Biochemist: The target is an MPN domain-containing protein: MEAALEIGRRFRDVEVRPDQPKIASAKDVADMLMPQMRDLKTEVFKVVYLNSNNRIIDVGNAATGTVNQAMPIVREIIHTALQKFAAAIICVHNHPSANIAPSPEDKKFTGELSAAGKLMGIKVLDHIIIGDNNYFSFTDEGLMV

The starting minibinder is: MSEEELRRELRRLARKLRRIIEDGKRTGDLEEFEERFFDMFEEFIKVVTSDEIFELFLRILEQ

Structural biologist: All structures and binding outcomes here are computer predictions, not measurements.

Biochemist: Does the binder mutant F33->M, E62->M lose or gain predicted affinity relative to the start?

Structural biologist: It is predicted to lose a great deal. In the starting binder, F33 on helix 2 rests against target I7 and M120, and E62 on helix 3 meets target M1. The mutant cannot be placed reliably, so its contacts are unknown.

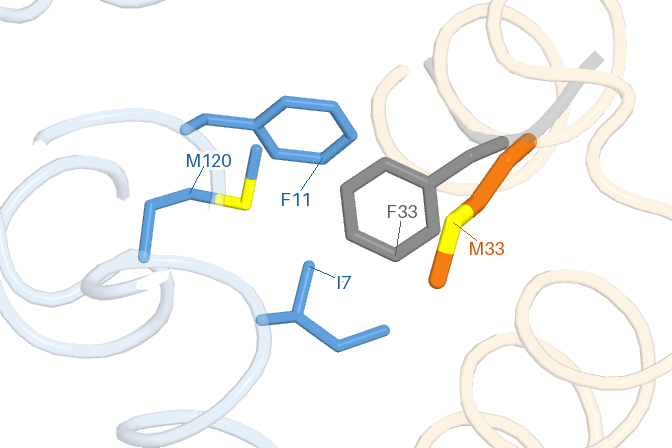
F33->M overlaid on the earlier pose, with the old side chain gray, the new one orange, and target I7, F11 and M120 blue. Each close-up shows one of several predicted models, with close polar atoms joined by dashes; the text counts only contacts that most of the models share.

Biochemist: Is weaker binding predicted with L30->W and F37->W?

Structural biologist: Yes, predicted binding is far weaker. On helix 2, L30 touches target F11, while F37 nestles against target A116, L119 and M120. Tryptophan may be too bulky at either site, but no dependable pose confirms that.

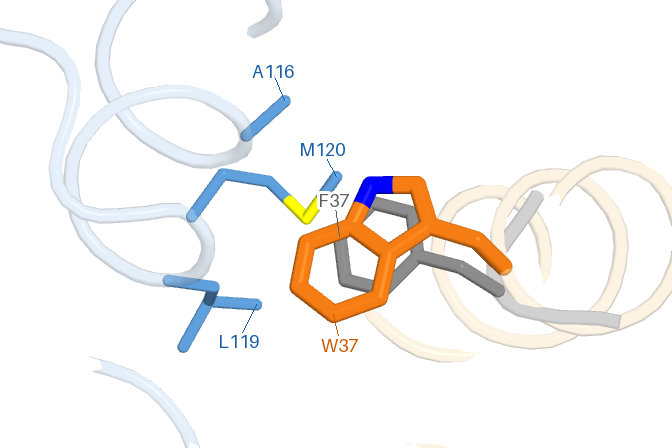
F37->W overlaid on the earlier pose, beside target A116, L119 and M120.

Biochemist: How do F33->H and F57->L affect the favourability of binding?

Structural biologist: It is predicted to fall. The new arrangement is uncertain, but histidine brings polarity to a spot facing hydrophobic target I7 and M120, and leucine removes a helix 3 ring from target L119.

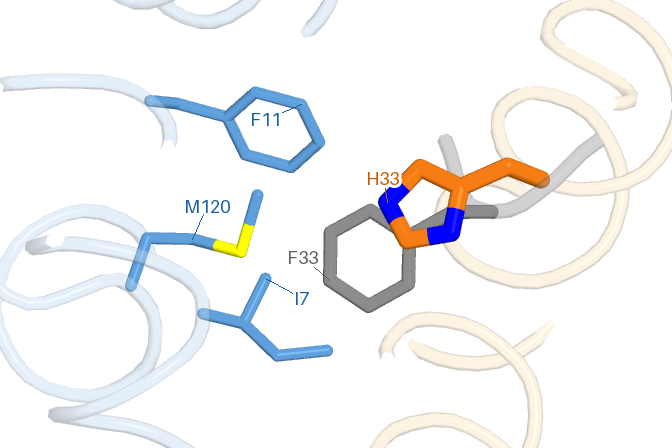
F33->H overlaid on the earlier pose, near target I7, F11 and M120.

Biochemist: Is affinity gained or lost with F38->L and F54->D?

Structural biologist: A large loss is predicted. F38 on helix 2 lies against target R75 and I78, and F54 on helix 3 against target K118 and L119. No convincing pose emerges; lost aromatic surface or a carboxylate beside leucine could be responsible.

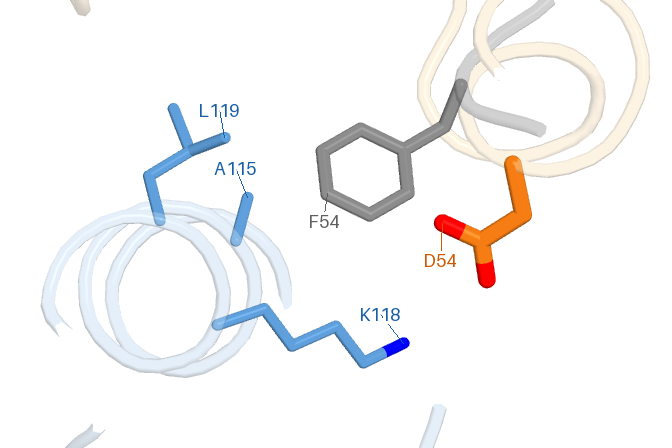
F54->D overlaid on the earlier pose, with target A115, K118 and L119.

Biochemist: Should we expect L17->G with L61->R to bind less well?

Structural biologist: Yes, it is expected to bind much less well. Binder L17 and L61 only graze target L119 and M1, respectively, and the mutant's placement is unresolved, so contacts explain little. Glycine might destabilize helix 1, or arginine disturb helix 3's packing.

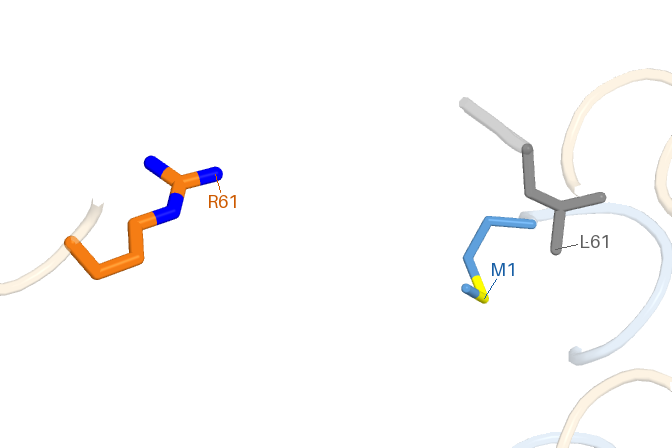
L61->R overlaid on the earlier pose, near target M1.

Biochemist: What happens to binding with R36->Q and F38->W?

Structural biologist: It becomes far more favourable in the prediction, and this mutant becomes the incumbent, the design to build on. Binder W38 keeps phenylalanine's contacts with target R75 and I78 and adds V74 and A116, suggesting that the larger ring fills this patch better. Position 36, also on helix 2, has no stable target contact before or after, though it may still contribute.

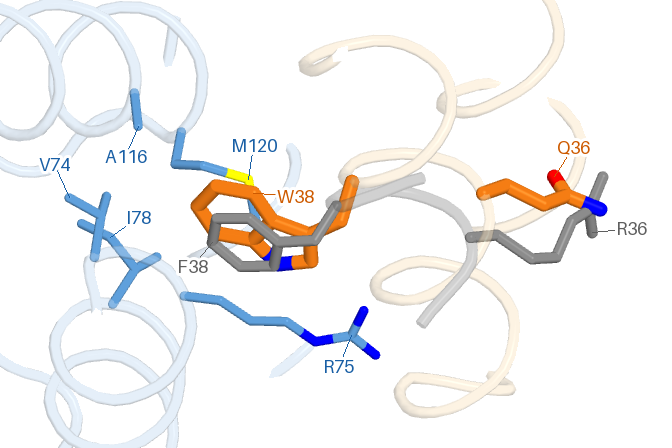
F38->W and R36->Q, with target V74, R75, I78 and A116.

Biochemist: Does L30->K with F33->I gain or lose affinity against the incumbent?

Structural biologist: Predicted affinity drops sharply. Binder L30 now brushes target I7, F11 and Q83, while F33 presses against target A4, I7 and M120. The mutant has no trustworthy pose, but a charge and a β-branched side chain may suit this largely nonpolar surface poorly.

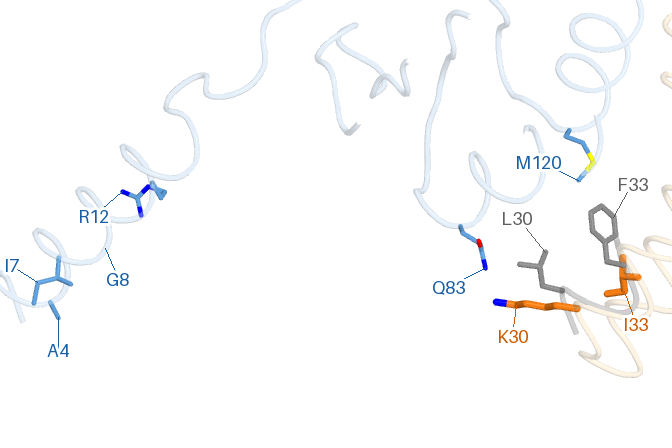
F33->I and L30->K, with target A4, I7, Q83 and M120.

Biochemist: Is weaker binding expected from K25->R and L30->M?

Structural biologist: No, better binding is expected, and both are kept. On helix 1, K25's backbone hydrogen bond to target R10 gives way to R25 packing against target E6 and forming a salt bridge with it. Flexible M30 settles onto target I7 and L82, where leucine's contacts were glancing. Either change could help.

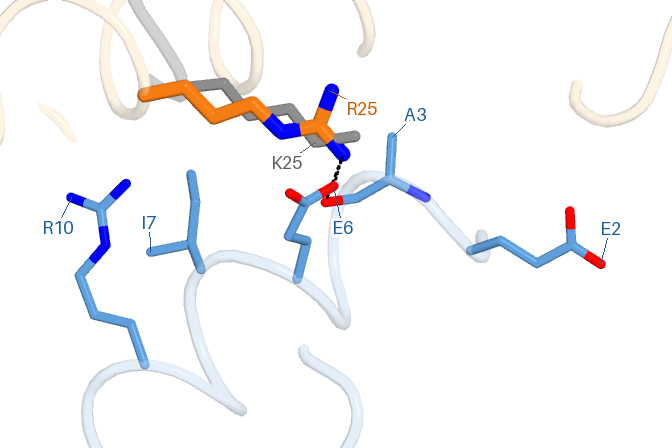
K25->R, with target E6, I7 and R10.

Biochemist: How does binding respond to F33->H and F44->H?

Structural biologist: Its computed favourability falls steeply. These helix 2 phenylalanines cover target I7 and M120, and target L119, respectively. Polar imidazoles probably match those greasy side chains badly, although the new geometry is uncertain.

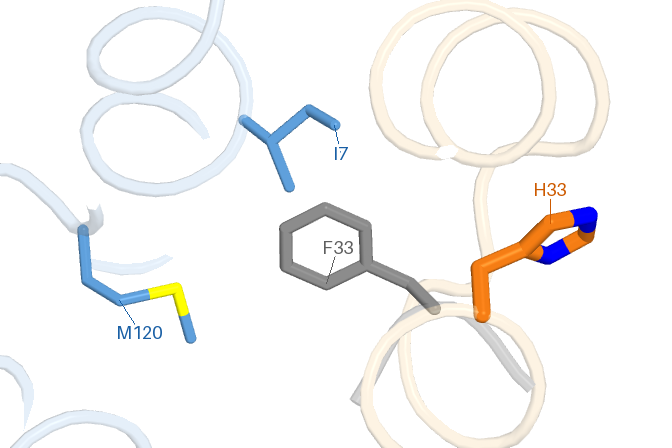
F33->H overlaid on the incumbent's pose, beside target I7 and M120.

Biochemist: Do F37->I and L61->V raise or lower affinity?

Structural biologist: They greatly lower predicted affinity. Binder I37 still meets target L119 and M120, and position 61 merely shifts its light touch from target M1 to E2. Elsewhere, binder F33 loses target M120 and binder F54 loses target L119, while binder D51 trades packing against target V145 for a salt bridge to K118. The cost may lie in that wider rearrangement.

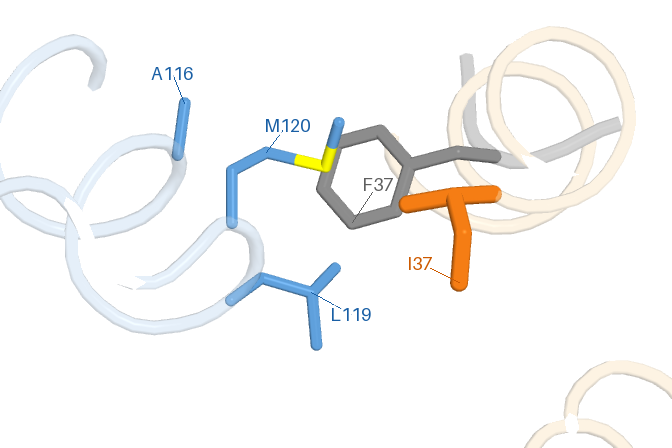
F37->I, with target A116, L119 and M120.

Biochemist: Is L17->F with L58->M expected to bind less well?

Structural biologist: No, it is expected to bind better, and becomes the incumbent. On helix 1, F17 packs against target L119, which leucine only skimmed. Position 58 on helix 3 grazes that residue before and after, so the ring's longer reach is the likelier explanation.

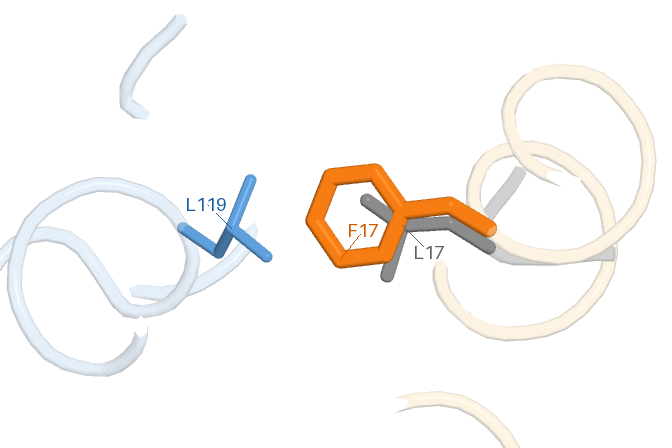
L17->F beside target L119.

Biochemist: How is favourability affected by F54->L and F57->V?

Structural biologist: It is predicted to plunge. Binder F54 lies against target A115 and K118, and F57 against target L119. Shrinking both may leave helix 3 poorly seated, though there is no reliable pose to inspect.

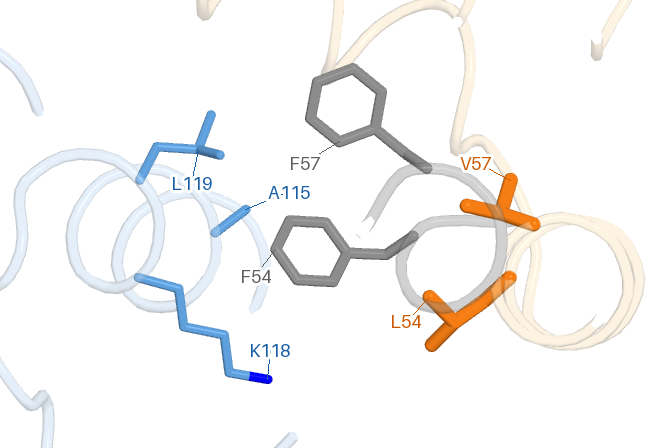
F54->L and F57->V overlaid on the incumbent's pose, with target A115, K118 and L119.

Biochemist: Does F33->M with M40->W gain or lose affinity?

Structural biologist: It loses predicted affinity. On helix 2, W40 turns a faint contact with target L119 into packing, and F37 gains target A116. However, M33 holds neither target I7 nor M120, and binder I21 and F57 lose target I7 and L119, respectively. Those losses apparently outweigh the gains.

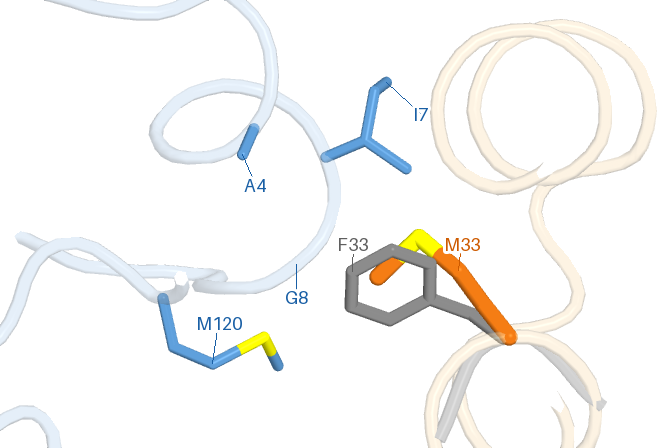
F33->M, with target A4, I7, G8 and M120.

Biochemist: Is the F33->M, D51->P mutant expected to bind less well than the incumbent?

Structural biologist: Yes, weaker binding is predicted. Position 51 on helix 3 meets target V145 either way, whereas binder M33 loses target I7 and only brushes M120. Methionine seems a poor replacement for the flat ring.

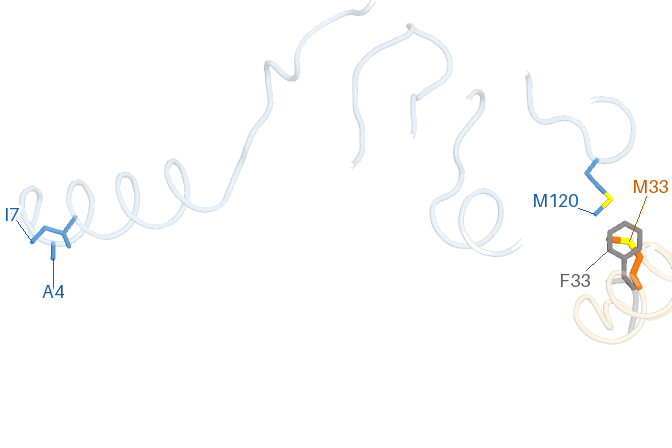
F33->M, with target A4, I7 and M120.

Biochemist: What do K16->E and F54->L do to binding?

Structural biologist: Its modelled favourability drops a long way. Position 16 on helix 1 has no lasting target contact in either form. Binder L54 keeps target A115 but exchanges K118 for V145. Further away, binder R25 loses its salt bridge to target E6, and binder F33 and E34 lose target I7 and L82, respectively. The charge reversal might shift the binder indirectly.

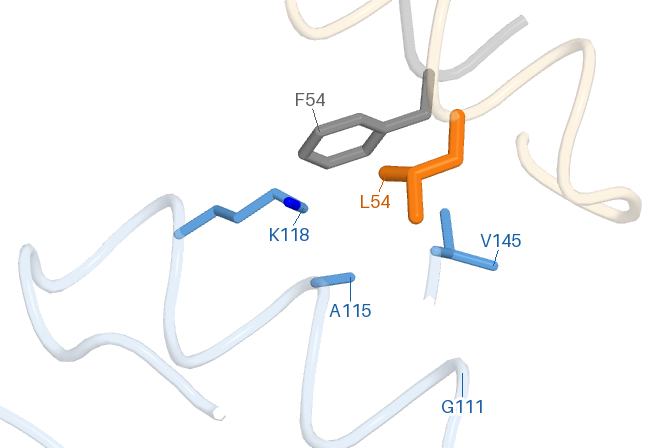
F54->L, with target A115, K118 and V145.

Biochemist: Is affinity gained or lost with D51->P and F54->L?

Structural biologist: Neither, by prediction, so the incumbent stays. Binder P51 retains target V145, and L54 retains target A115 and K118, although binder I21 loses target I7. Leucine can evidently serve at 54, so its earlier setbacks may depend on the accompanying substitutions.

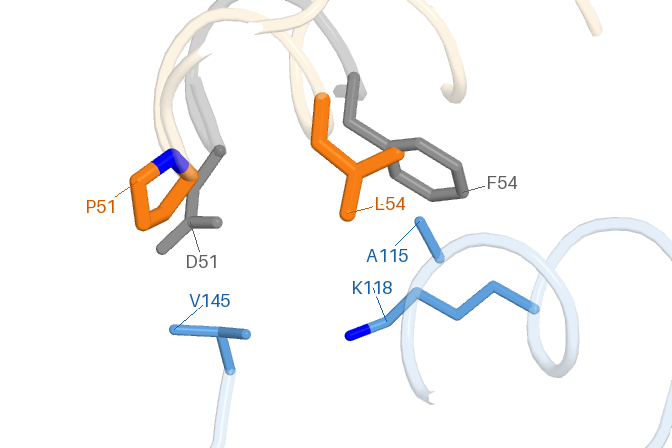
F54->L and D51->P, with target A115, K118 and V145.

Biochemist: Which design comes out best overall?

Structural biologist: The one carrying L17->F, K25->R, L30->M, R36->Q, F38->W and L58->M, with a confidently modelled interface and far better predicted binding than the start: MSEEELRRELRRLARKFRRIIEDGRRTGDMEEFEEQFWDMFEEFIKVVTSDEIFELFMRILEQ

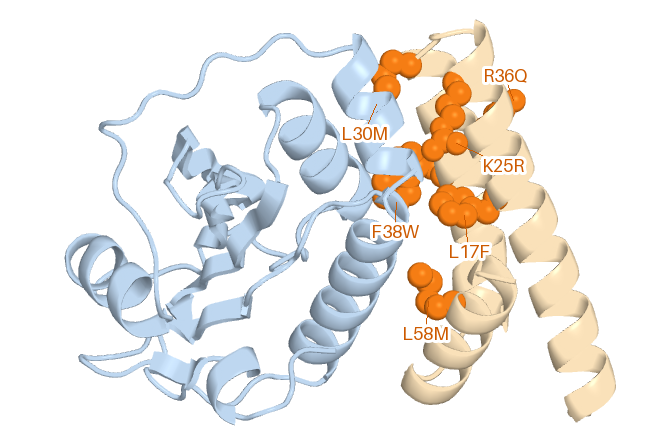
The final complex, with the target pale blue, the binder pale orange and side chains that differ from the start as orange spheres.

Biochemist: What does this target want from a binder?

Structural biologist: The predictions favour a broad aromatic face. Binder F17, F37, F41, F44 and F57 surround target L119, F33 covers target I7 and M120, and W38 spans target V74, R75, I78 and A116. Alongside these, they favour flexible, nonpolar M30 against target F11 and L82, R25 pairing with target E6, and E34 hydrogen-bonding to target H79. Binder position 54 suits phenylalanine, or leucine in some settings.

Substitutions all come in pairs, so individual effects are inferred. Still, the predictions argue against replacing binder F33 or F37, shrinking F57, or putting charges, histidine or glycine into the hydrophobic face. Extra bulk looks useful where it reaches more target surface while preserving the surrounding contacts.